# Designing a minibinder for a UspA domain-containing protein

Our target was a UspA domain-containing protein from Betaproteobacteria.

Target sequence: MFKHLLVPVDGTELSEKAAQTAIDLAAKLGAALTAFVAEPMPPLPNMGSSPAVYKRDADAHMARTEQHARQVLARIGERAAEVGVKYQGKFLRTDAIDQAIVDAAKEFDCDLIVMATHGRGVFGELLFGSHTKNVLSRCKVPVLVLH

Starting binder: RLNSPYAEGDTIYPYFYDEDTDKVVVLQFDVEDDDLKVKDVREISYEEALEELEEQGVEIVEEGGNLAKVKVGDFYVFLVSSEDDQ

A model of the two together, with the target as the first chain:
């Protein structure tokens, strides 16, 4: 039986539905849940920006996106607590989101990854978003892909 | 890595094989109003999983075809392909 689920989330409705399914599954399994948010690095400076203005804007962007990620993780944690699922939320800033998901599963000893897909249909010709394909090809942990 | 290895009406049964224990974890989801509801989780032997899939008319192959046994880390995943159901 699976003992620790990893659910990558990005705050979209699709990813939060996947997180809810992962919570319900963890409750049935008696498993722990780790929700994981990876945010990209801030954009490169715009033309004409002074170094000081760029730094201030980048810092504000990073603070805002991290606060949003923590709110998402807190919301999932509240849902997990309602059903008695042991939970942790993790945040990482990286441009290598797919590798971060694979690394997080290893770091936290997760034995199942639950992911949302952005594609339509179970057997469509473009079944997966690029993140899902990368995780599936590189991961040694089973992946449950939800639509 | 498609996670719709078996479907029966509004119910979906992903199967996950663990070669180290020779056990299969079977999940049961119901589809309700565009949501997946977790109905059941169970662990059965590989042979029991084969019997269940055979009773439902799913053919089991190593890879490709209507059902593939695919290794993911220390687990095998049973993927049910219904290429002619679309």
């Amino acid at each position: 039986m699976f003992k620790h689920l990893l659910v990558p989330v990005d705050g979209t409705e699709l990813s939060e539905k996947a997180a809810q399914t992962a919570i319900d599954l963890a409750a049935k399994l008696g498993a722990a849940l780790t929700a994981f948010v990876a945010e990209p690095m801030p954009p490169l400076p715009n033309m004409g920006s002074s170094p000081a203005v760029y730094k201030r804007d980048a810092d504000a962007h990073m603070a805002r996106t991290e606060q949003h990620a923590r709110q998402v993780l807190a919301r999932i944690g509240e849902r997990a607590a309602e059903v008695g699922v042991k939970y942790q939320g993790k945040f990482l800033r990286t441009d290598a989101i797919d590798q971060a998901i694979v690394d997080a599963a290893k770091e936290f000893d997760c034995d199942l990854i639950v992911m949302a897909t952005h594609g339509r249909g179970v057997f469509g010709e473009l079944l997966f978003g690029s993140h899902t394909k990368n995780v599936l090809s590189r991961c040694k942990v089973p992946v449950l892909v939800l639509h | 890595r498609l996670n719709s290895p078996y479907a029966e009406g509004d119910t979906i049964y992903p199967y996950f094989y663990d070669e180290d224990t020779d056990k299969v974890v079977v999940l049961q989801f119901d589809v309700e109003d565009d949501d997946l509801k977790v109905k059941d989780v169970r662990e059965i032997s590989y042979e029991e999983a084969l019997e269940e899939l055979e009773e439902q008319g799913v053919e089991i192959v190593e890879e490709g075809g209507n059902l593939a046994k695919v290794k993911v880390g220390d687990f095998y995943v049973f993927l049910v392909s219904s290429e002619d159901d679309q």

Every structure and binding outcome here was predicted from computer models, not measured.

## 1. Positions 35 and 79

The interaction made by the p.Asp35Trp and p.Leu79Ala variant was predicted to gain strength over the starting binder, which had no reliable docking arrangement. The binder's new Trp35, on strand 5, lay against target Lys17, while Ala79 found no lasting partner. An indole ring suits lysine's hydrocarbon stem, but neither mutation was tested alone. This became our working design.

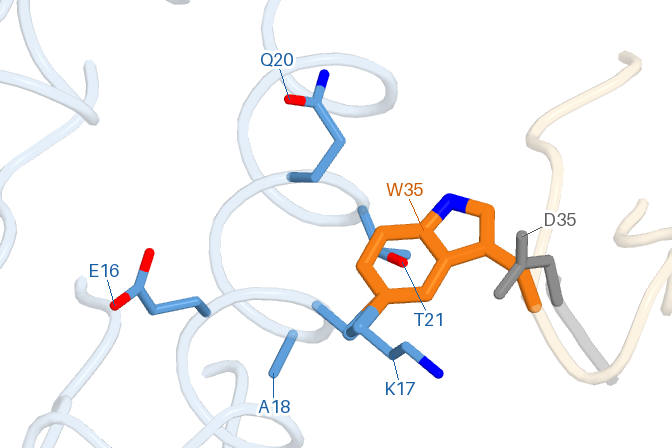
p.Asp35Trp near target Lys17 and Thr21, with the old side chain gray, the new one orange and target residues blue. Here and below, any dashes link polar atoms that lie close in one sampled model; the text counts only contacts that most of the models share.

## 2. Positions 61 and 78

With p.Val61Asp and p.Phe78Tyr, the binder was predicted to grip the target better. Loop position 61 had no stable contact either way. On strand 7, Tyr78 kept phenylalanine's packing against target Val145 and added a backbone hydrogen bond to it. Binder Val80 paired similarly with target Val143, and binder Phe16 met target Leu144. Those bonds suggested better strand pairing, rather than a direct role for the tyrosine hydroxyl. We kept both mutations.

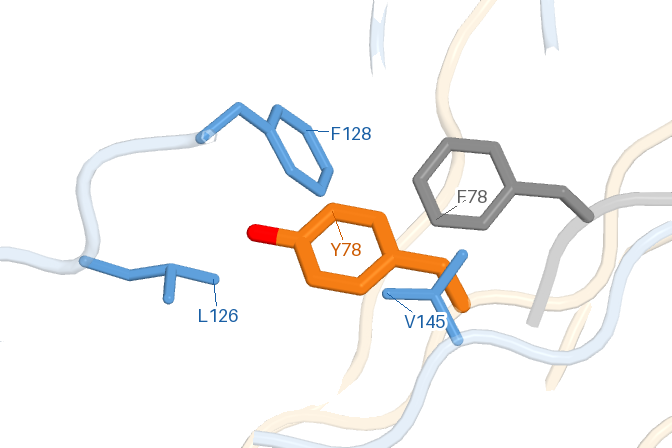
p.Phe78Tyr near target Val145 and Phe128, with the old binder laid onto the new pose.

## 3. Positions 27 and 80

The p.Leu27Phe and p.Val80Asp variant, set against the working design, was a weaker predicted binder. On strand 4, Leu27 had touched only target Leu25; phenylalanine also reached Phe2, Leu29, Leu112 and Leu144. Binder Asp80 retained the backbone bond but lost valine's packing on target Leu136. A carboxylate beside that greasy residue may have been costly. We kept neither mutation.

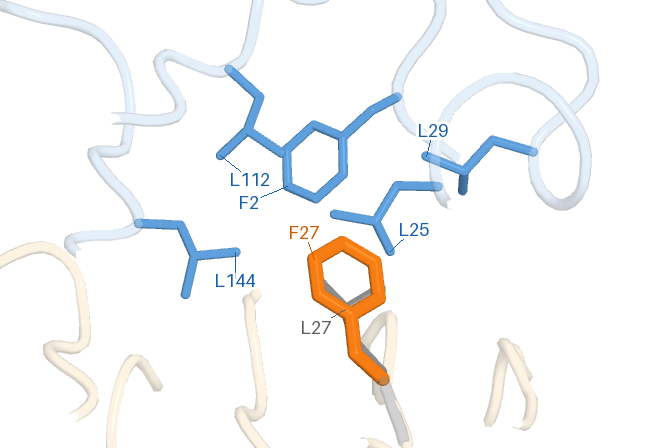
p.Leu27Phe among target Phe2, Leu25, Leu29, Leu112 and Leu144.

## 4. Positions 27, 80 and 81

The interaction made by the p.Leu27Phe, p.Val80Trp and p.Ser81Val variant lost a great deal of predicted strength. Phe27 spread out as before. Trp80 contacted target Leu136, Pro142 and Val143 but lacked the backbone bond, and Val81 merely grazed Pro142. Binder Leu36 also left target Leu146, and binder Glu43 lost its hydrogen bond to target Met1. Perhaps the combined bulk disturbed the fit. We dropped all three.

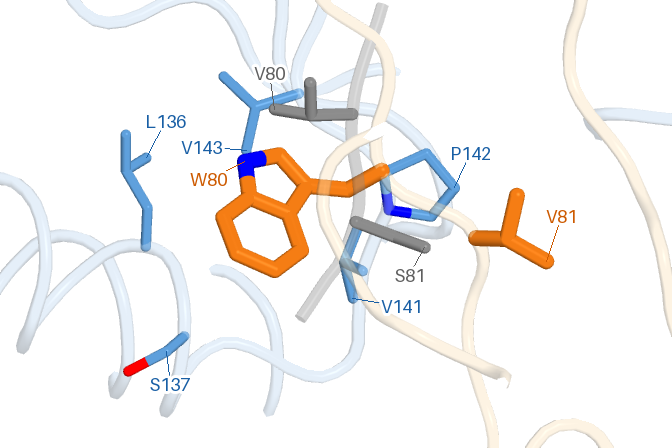
p.Val80Trp and p.Ser81Val near target Leu136, Pro142 and Val143.

## 5. Positions 25, 35 and 78

With p.Val25Gln, p.Trp35Glu and p.Tyr78Phe, the modelled grip was far worse, and no dependable pose remained. In the working design, Val25 had covered target Met1 and Phe2, while Trp35 had nestled against Leu14, Lys17 and Leu146 and hydrogen-bonded to Lys17 and Thr21. Polar replacements plausibly undermined both patches, though reverting Tyr78 could also have mattered. We discarded the variant.

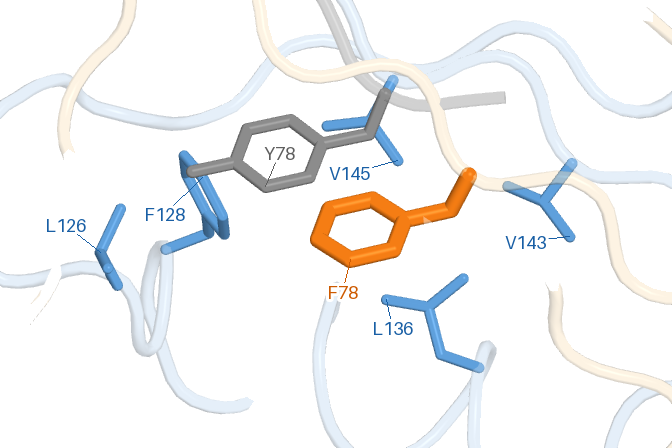
p.Tyr78Phe near target Val143 and Val145.

## 6. Positions 16, 75 and 82

The p.Phe16Glu, p.Phe75Ser and p.Ser82Tyr variant was predicted to be a much weaker binder, again without a trustworthy pose. On strand 3, Phe16 had rested against target Phe2, Leu112, Pro142 and Leu144, whereas Phe75 and Ser82 had only brushed the target. Putting a charge into that nonpolar patch was the likeliest problem, although it was not isolated. The working design stood.

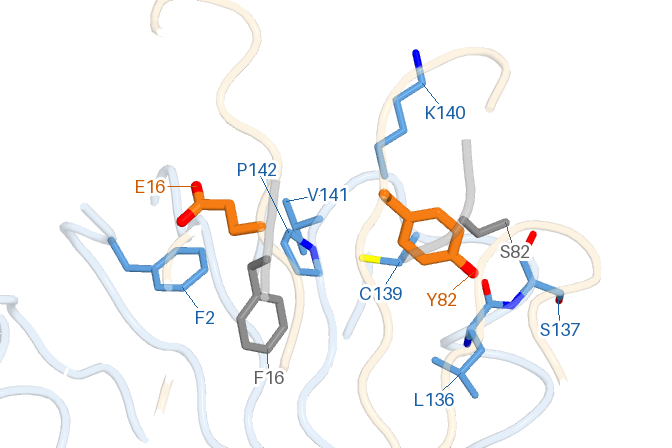
p.Ser82Tyr and p.Phe16Glu near target Lys140, Pro142 and Phe2, with the variant laid onto the earlier pose.

## 7. Position 16

The interaction made by the p.Phe16Leu variant lost predicted strength. Leucine held target Phe2 and Leu112 but no longer reached Pro142 or Leu144. The binder shifted: its Asp18 engaged target Met1 and Phe2, but its Tyr76 and Val80 lost their backbone bonds to His147 and Val143. The smaller side chain apparently supported the strand pairing less well in this setting, and we set it aside.

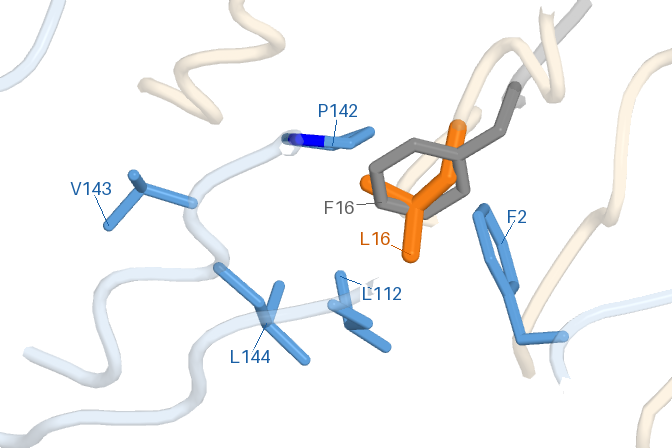
p.Phe16Leu beside target Phe2, Leu112, Pro142 and Leu144.

## 8. Positions 27 and 76

With p.Leu27Phe and p.Tyr76Thr, the binder was expected to grip worse. Thr76 preserved both the packing and the backbone bond with target His147. Phe27 again widened its reach, but binder Pro14, Phe16 and Leu36 lost contact with target Leu144, Leu112 and Leu146, respectively. The ring may have gained ground at its neighbors' expense. Neither mutation went forward.

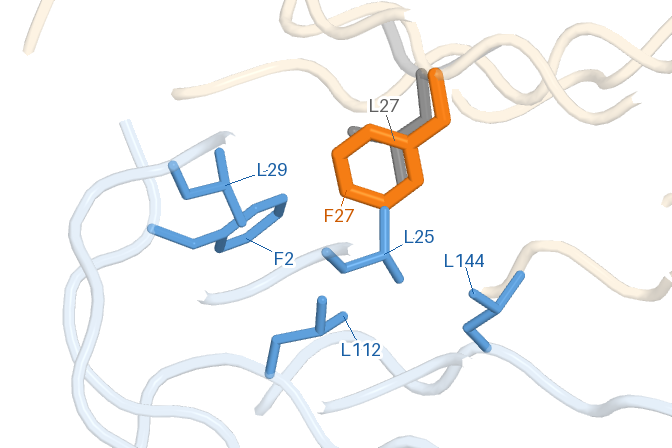
p.Leu27Phe facing target Leu25, Leu112 and Leu144.

## 9. Positions 16, 75 and 82

The p.Phe16Leu, p.Phe75Val and p.Ser82Pro variant, compared with the working design, was a stronger predicted binder. Leu16 again touched target Phe2 and Leu112, and binder Asp18 engaged Met1 and Phe2. Val75, like the phenylalanine, only skimmed target His147. Pro82 turned serine's glancing contact into packing on target Lys140 and Val141, perhaps by stiffening its loop. Binder Asp20 also approached the like-charged target Asp111.

Since Leu16 alone had hurt, the benefit presumably depended on Val75, Pro82 or both. We adopted all three.

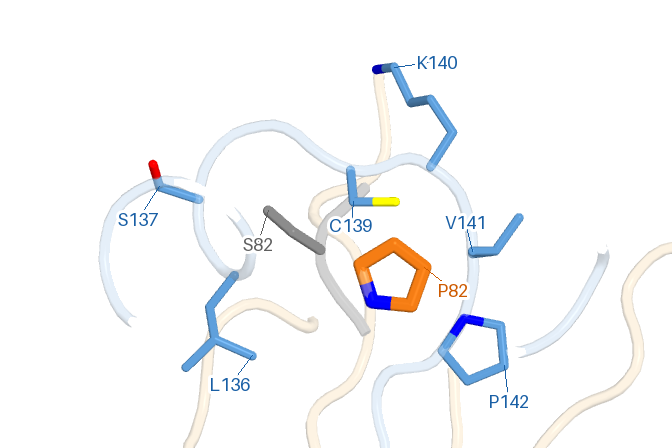
p.Ser82Pro beside target Lys140 and Val141.

## 10. Position 1

The interaction made by the p.Arg1Ala variant was predicted to lose strength. Neither residue at the binder's tip held on to the target, so local contacts did not explain this. The pose moved, and although new contacts formed elsewhere, binder Tyr76 parted from target His147 and binder Glu43 lost its packing on Met1. We retained arginine.

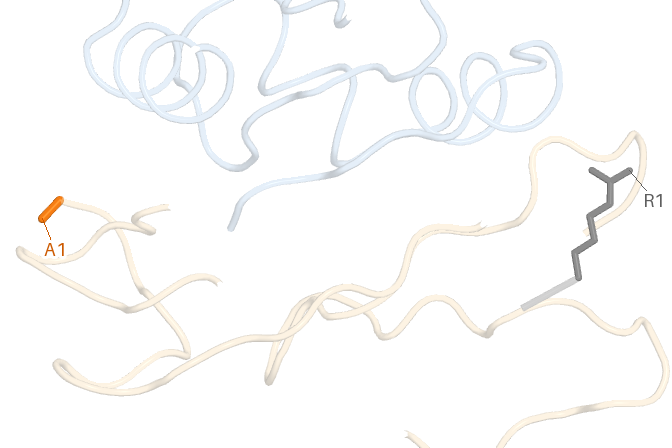
p.Arg1Ala, with the old binder laid onto the new pose and no target residue close enough to draw.

## 11. Positions 80 and 82

With p.Val80Ile and p.Pro82Arg, the predicted grip was worse. Ile80 lost the backbone bond to target Val143 and scarcely reached Pro142. Arg82 gave up proline's packing, and binder Asp85 lost its salt bridge to target Lys140. A flexible, positive side chain may have been ill suited beside that lysine, but the two effects were not separated. We kept neither.

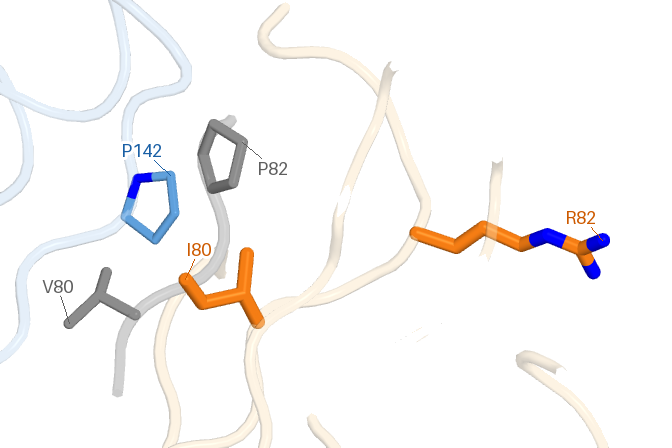
p.Pro82Arg and p.Val80Ile near target Pro142, with the old binder laid onto the new pose.

## 12. Positions 1 and 20

The p.Arg1Lys and p.Asp20Tyr variant was a far weaker binder in the model. Tyr20 removed the like-charge pairing with target Asp111, but neither new residue made a lasting contact. Elsewhere, binder Trp35 and Leu36 lost packing on target His147 and Leu146, and Tyr76 lost its backbone bond. Nothing at the mutated sites accounted for so large a drop. We left both behind.

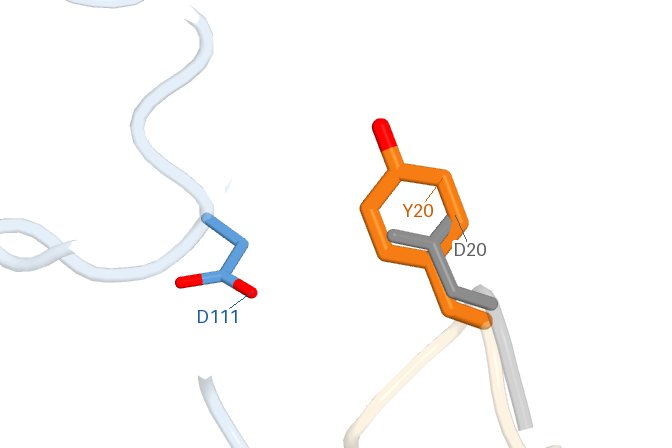
p.Asp20Tyr near target Asp111.

## 13. Position 80

The interaction made by the p.Val80Arg variant lost computed strength. Valine's backbone bond to target Val143 vanished, and arginine found no steady partner. As the pose shifted, binder Tyr76 and Val77 came away from target His147 and Leu146. A charge here seemed to loosen strand 7, so we did not keep it.

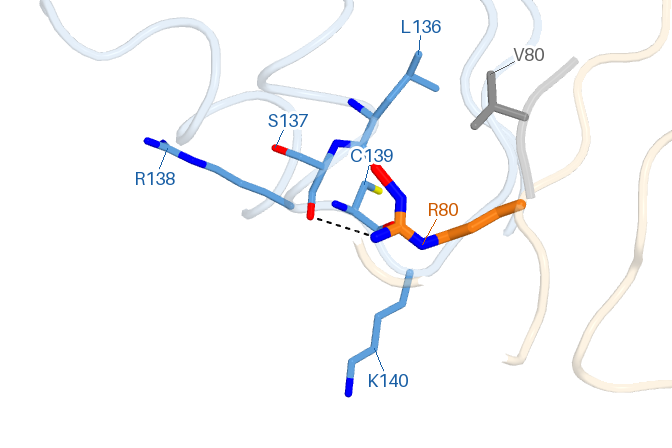
p.Val80Arg near target Leu136 and Ser137, with the old binder laid onto the new pose.

## 14. Position 80

With p.Val80Trp, the binder was predicted to grip better. Tryptophan kept the backbone bond and added packing against target Leu136, Ser137 and Val143. That apparently outweighed binder Phe29 leaving target Thr21 and Trp35 losing its hydrogen bond to Lys17. In variant 4, with different companions and an earlier background, this same mutation had lacked the backbone bond, so context evidently mattered. This became the working design.

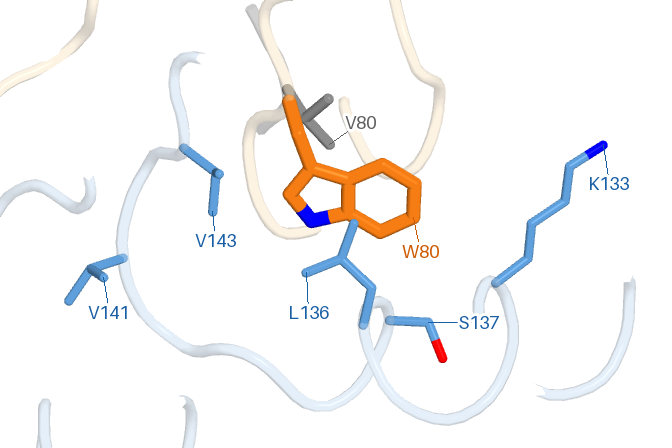
p.Val80Trp against target Leu136, Ser137 and Val143.

## 15. Position 76

The p.Tyr76Thr variant, set against the working design, was a roughly equivalent predicted binder. Threonine made the same backbone bond and packing with target His147, so the aromatic ring seemed dispensable. That also cast suspicion on Phe27 in variant 8, although the background differed. With no clear gain, tyrosine stayed.

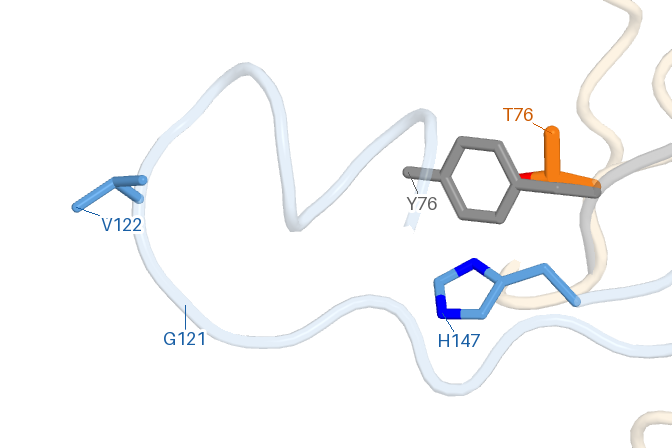
p.Tyr76Thr beside target His147.

## 16. Position 25

The interaction made by the p.Val25Met variant was predicted to lose strength. Methionine touched target Met1 and Phe2 just as valine had, but binder Glu43 lost its packing on Met1. The longer chain may have crowded that corner, and we retained valine.

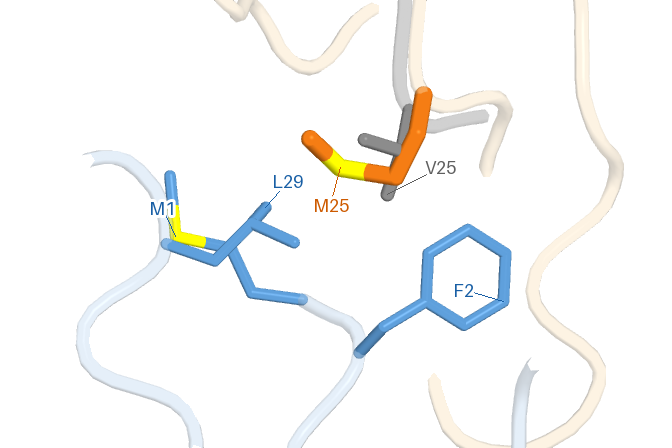
p.Val25Met near target Met1 and Phe2.

## What the predictions favored

Variant 14 was the best overall, with a confidently modelled interface and far stronger predicted binding than the start. It carried p.Phe16Leu, p.Asp35Trp, p.Val61Asp, p.Phe75Val, p.Phe78Tyr, p.Leu79Ala, p.Val80Trp and p.Ser82Pro.

Final binder: RLNSPYAEGDTIYPYLYDEDTDKVVVLQFDVEDDWLKVKDVREISYEEALEELEEQGVEIDEEGGNLAKVKVGDVYVYAWSPEDDQ

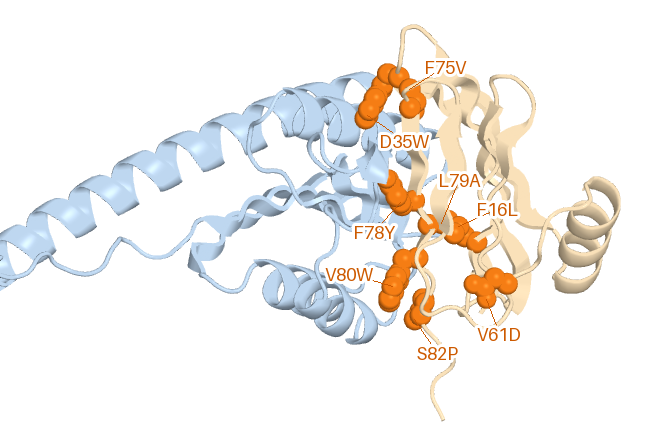
The final complex, with the target pale blue, the binder pale orange and side chains differing from the start as orange spheres.

So what did this target want? The predictions favored strand pairing, with binder positions 76, 78 and 80 backbone-bonded to target His147, Val145 and Val143. Position 76 accepted tyrosine or threonine, 78 carried tyrosine, and 80 did best with tryptophan when the pairing survived.

Around that strand, they favored nonpolar packing: binder Trp35 against target Leu14, Lys17 and Leu146; Leu16 against Phe2 and Leu144, alongside Val75 and Pro82; and compact Val25 and Leu27 against the target's N-terminus and Leu25, respectively. At the edge, binder Pro82 and Asp85 met target Lys140 through packing and a salt bridge.

They disfavored charge at position 80, methionine at 25 and replacing Arg1. Charge at 16, 35 or 82 and phenylalanine at 27 also looked worth avoiding, though these were tried only in combinations. Above all, extra local contact was a poor trade when it came with lost strand pairing or lost packing elsewhere.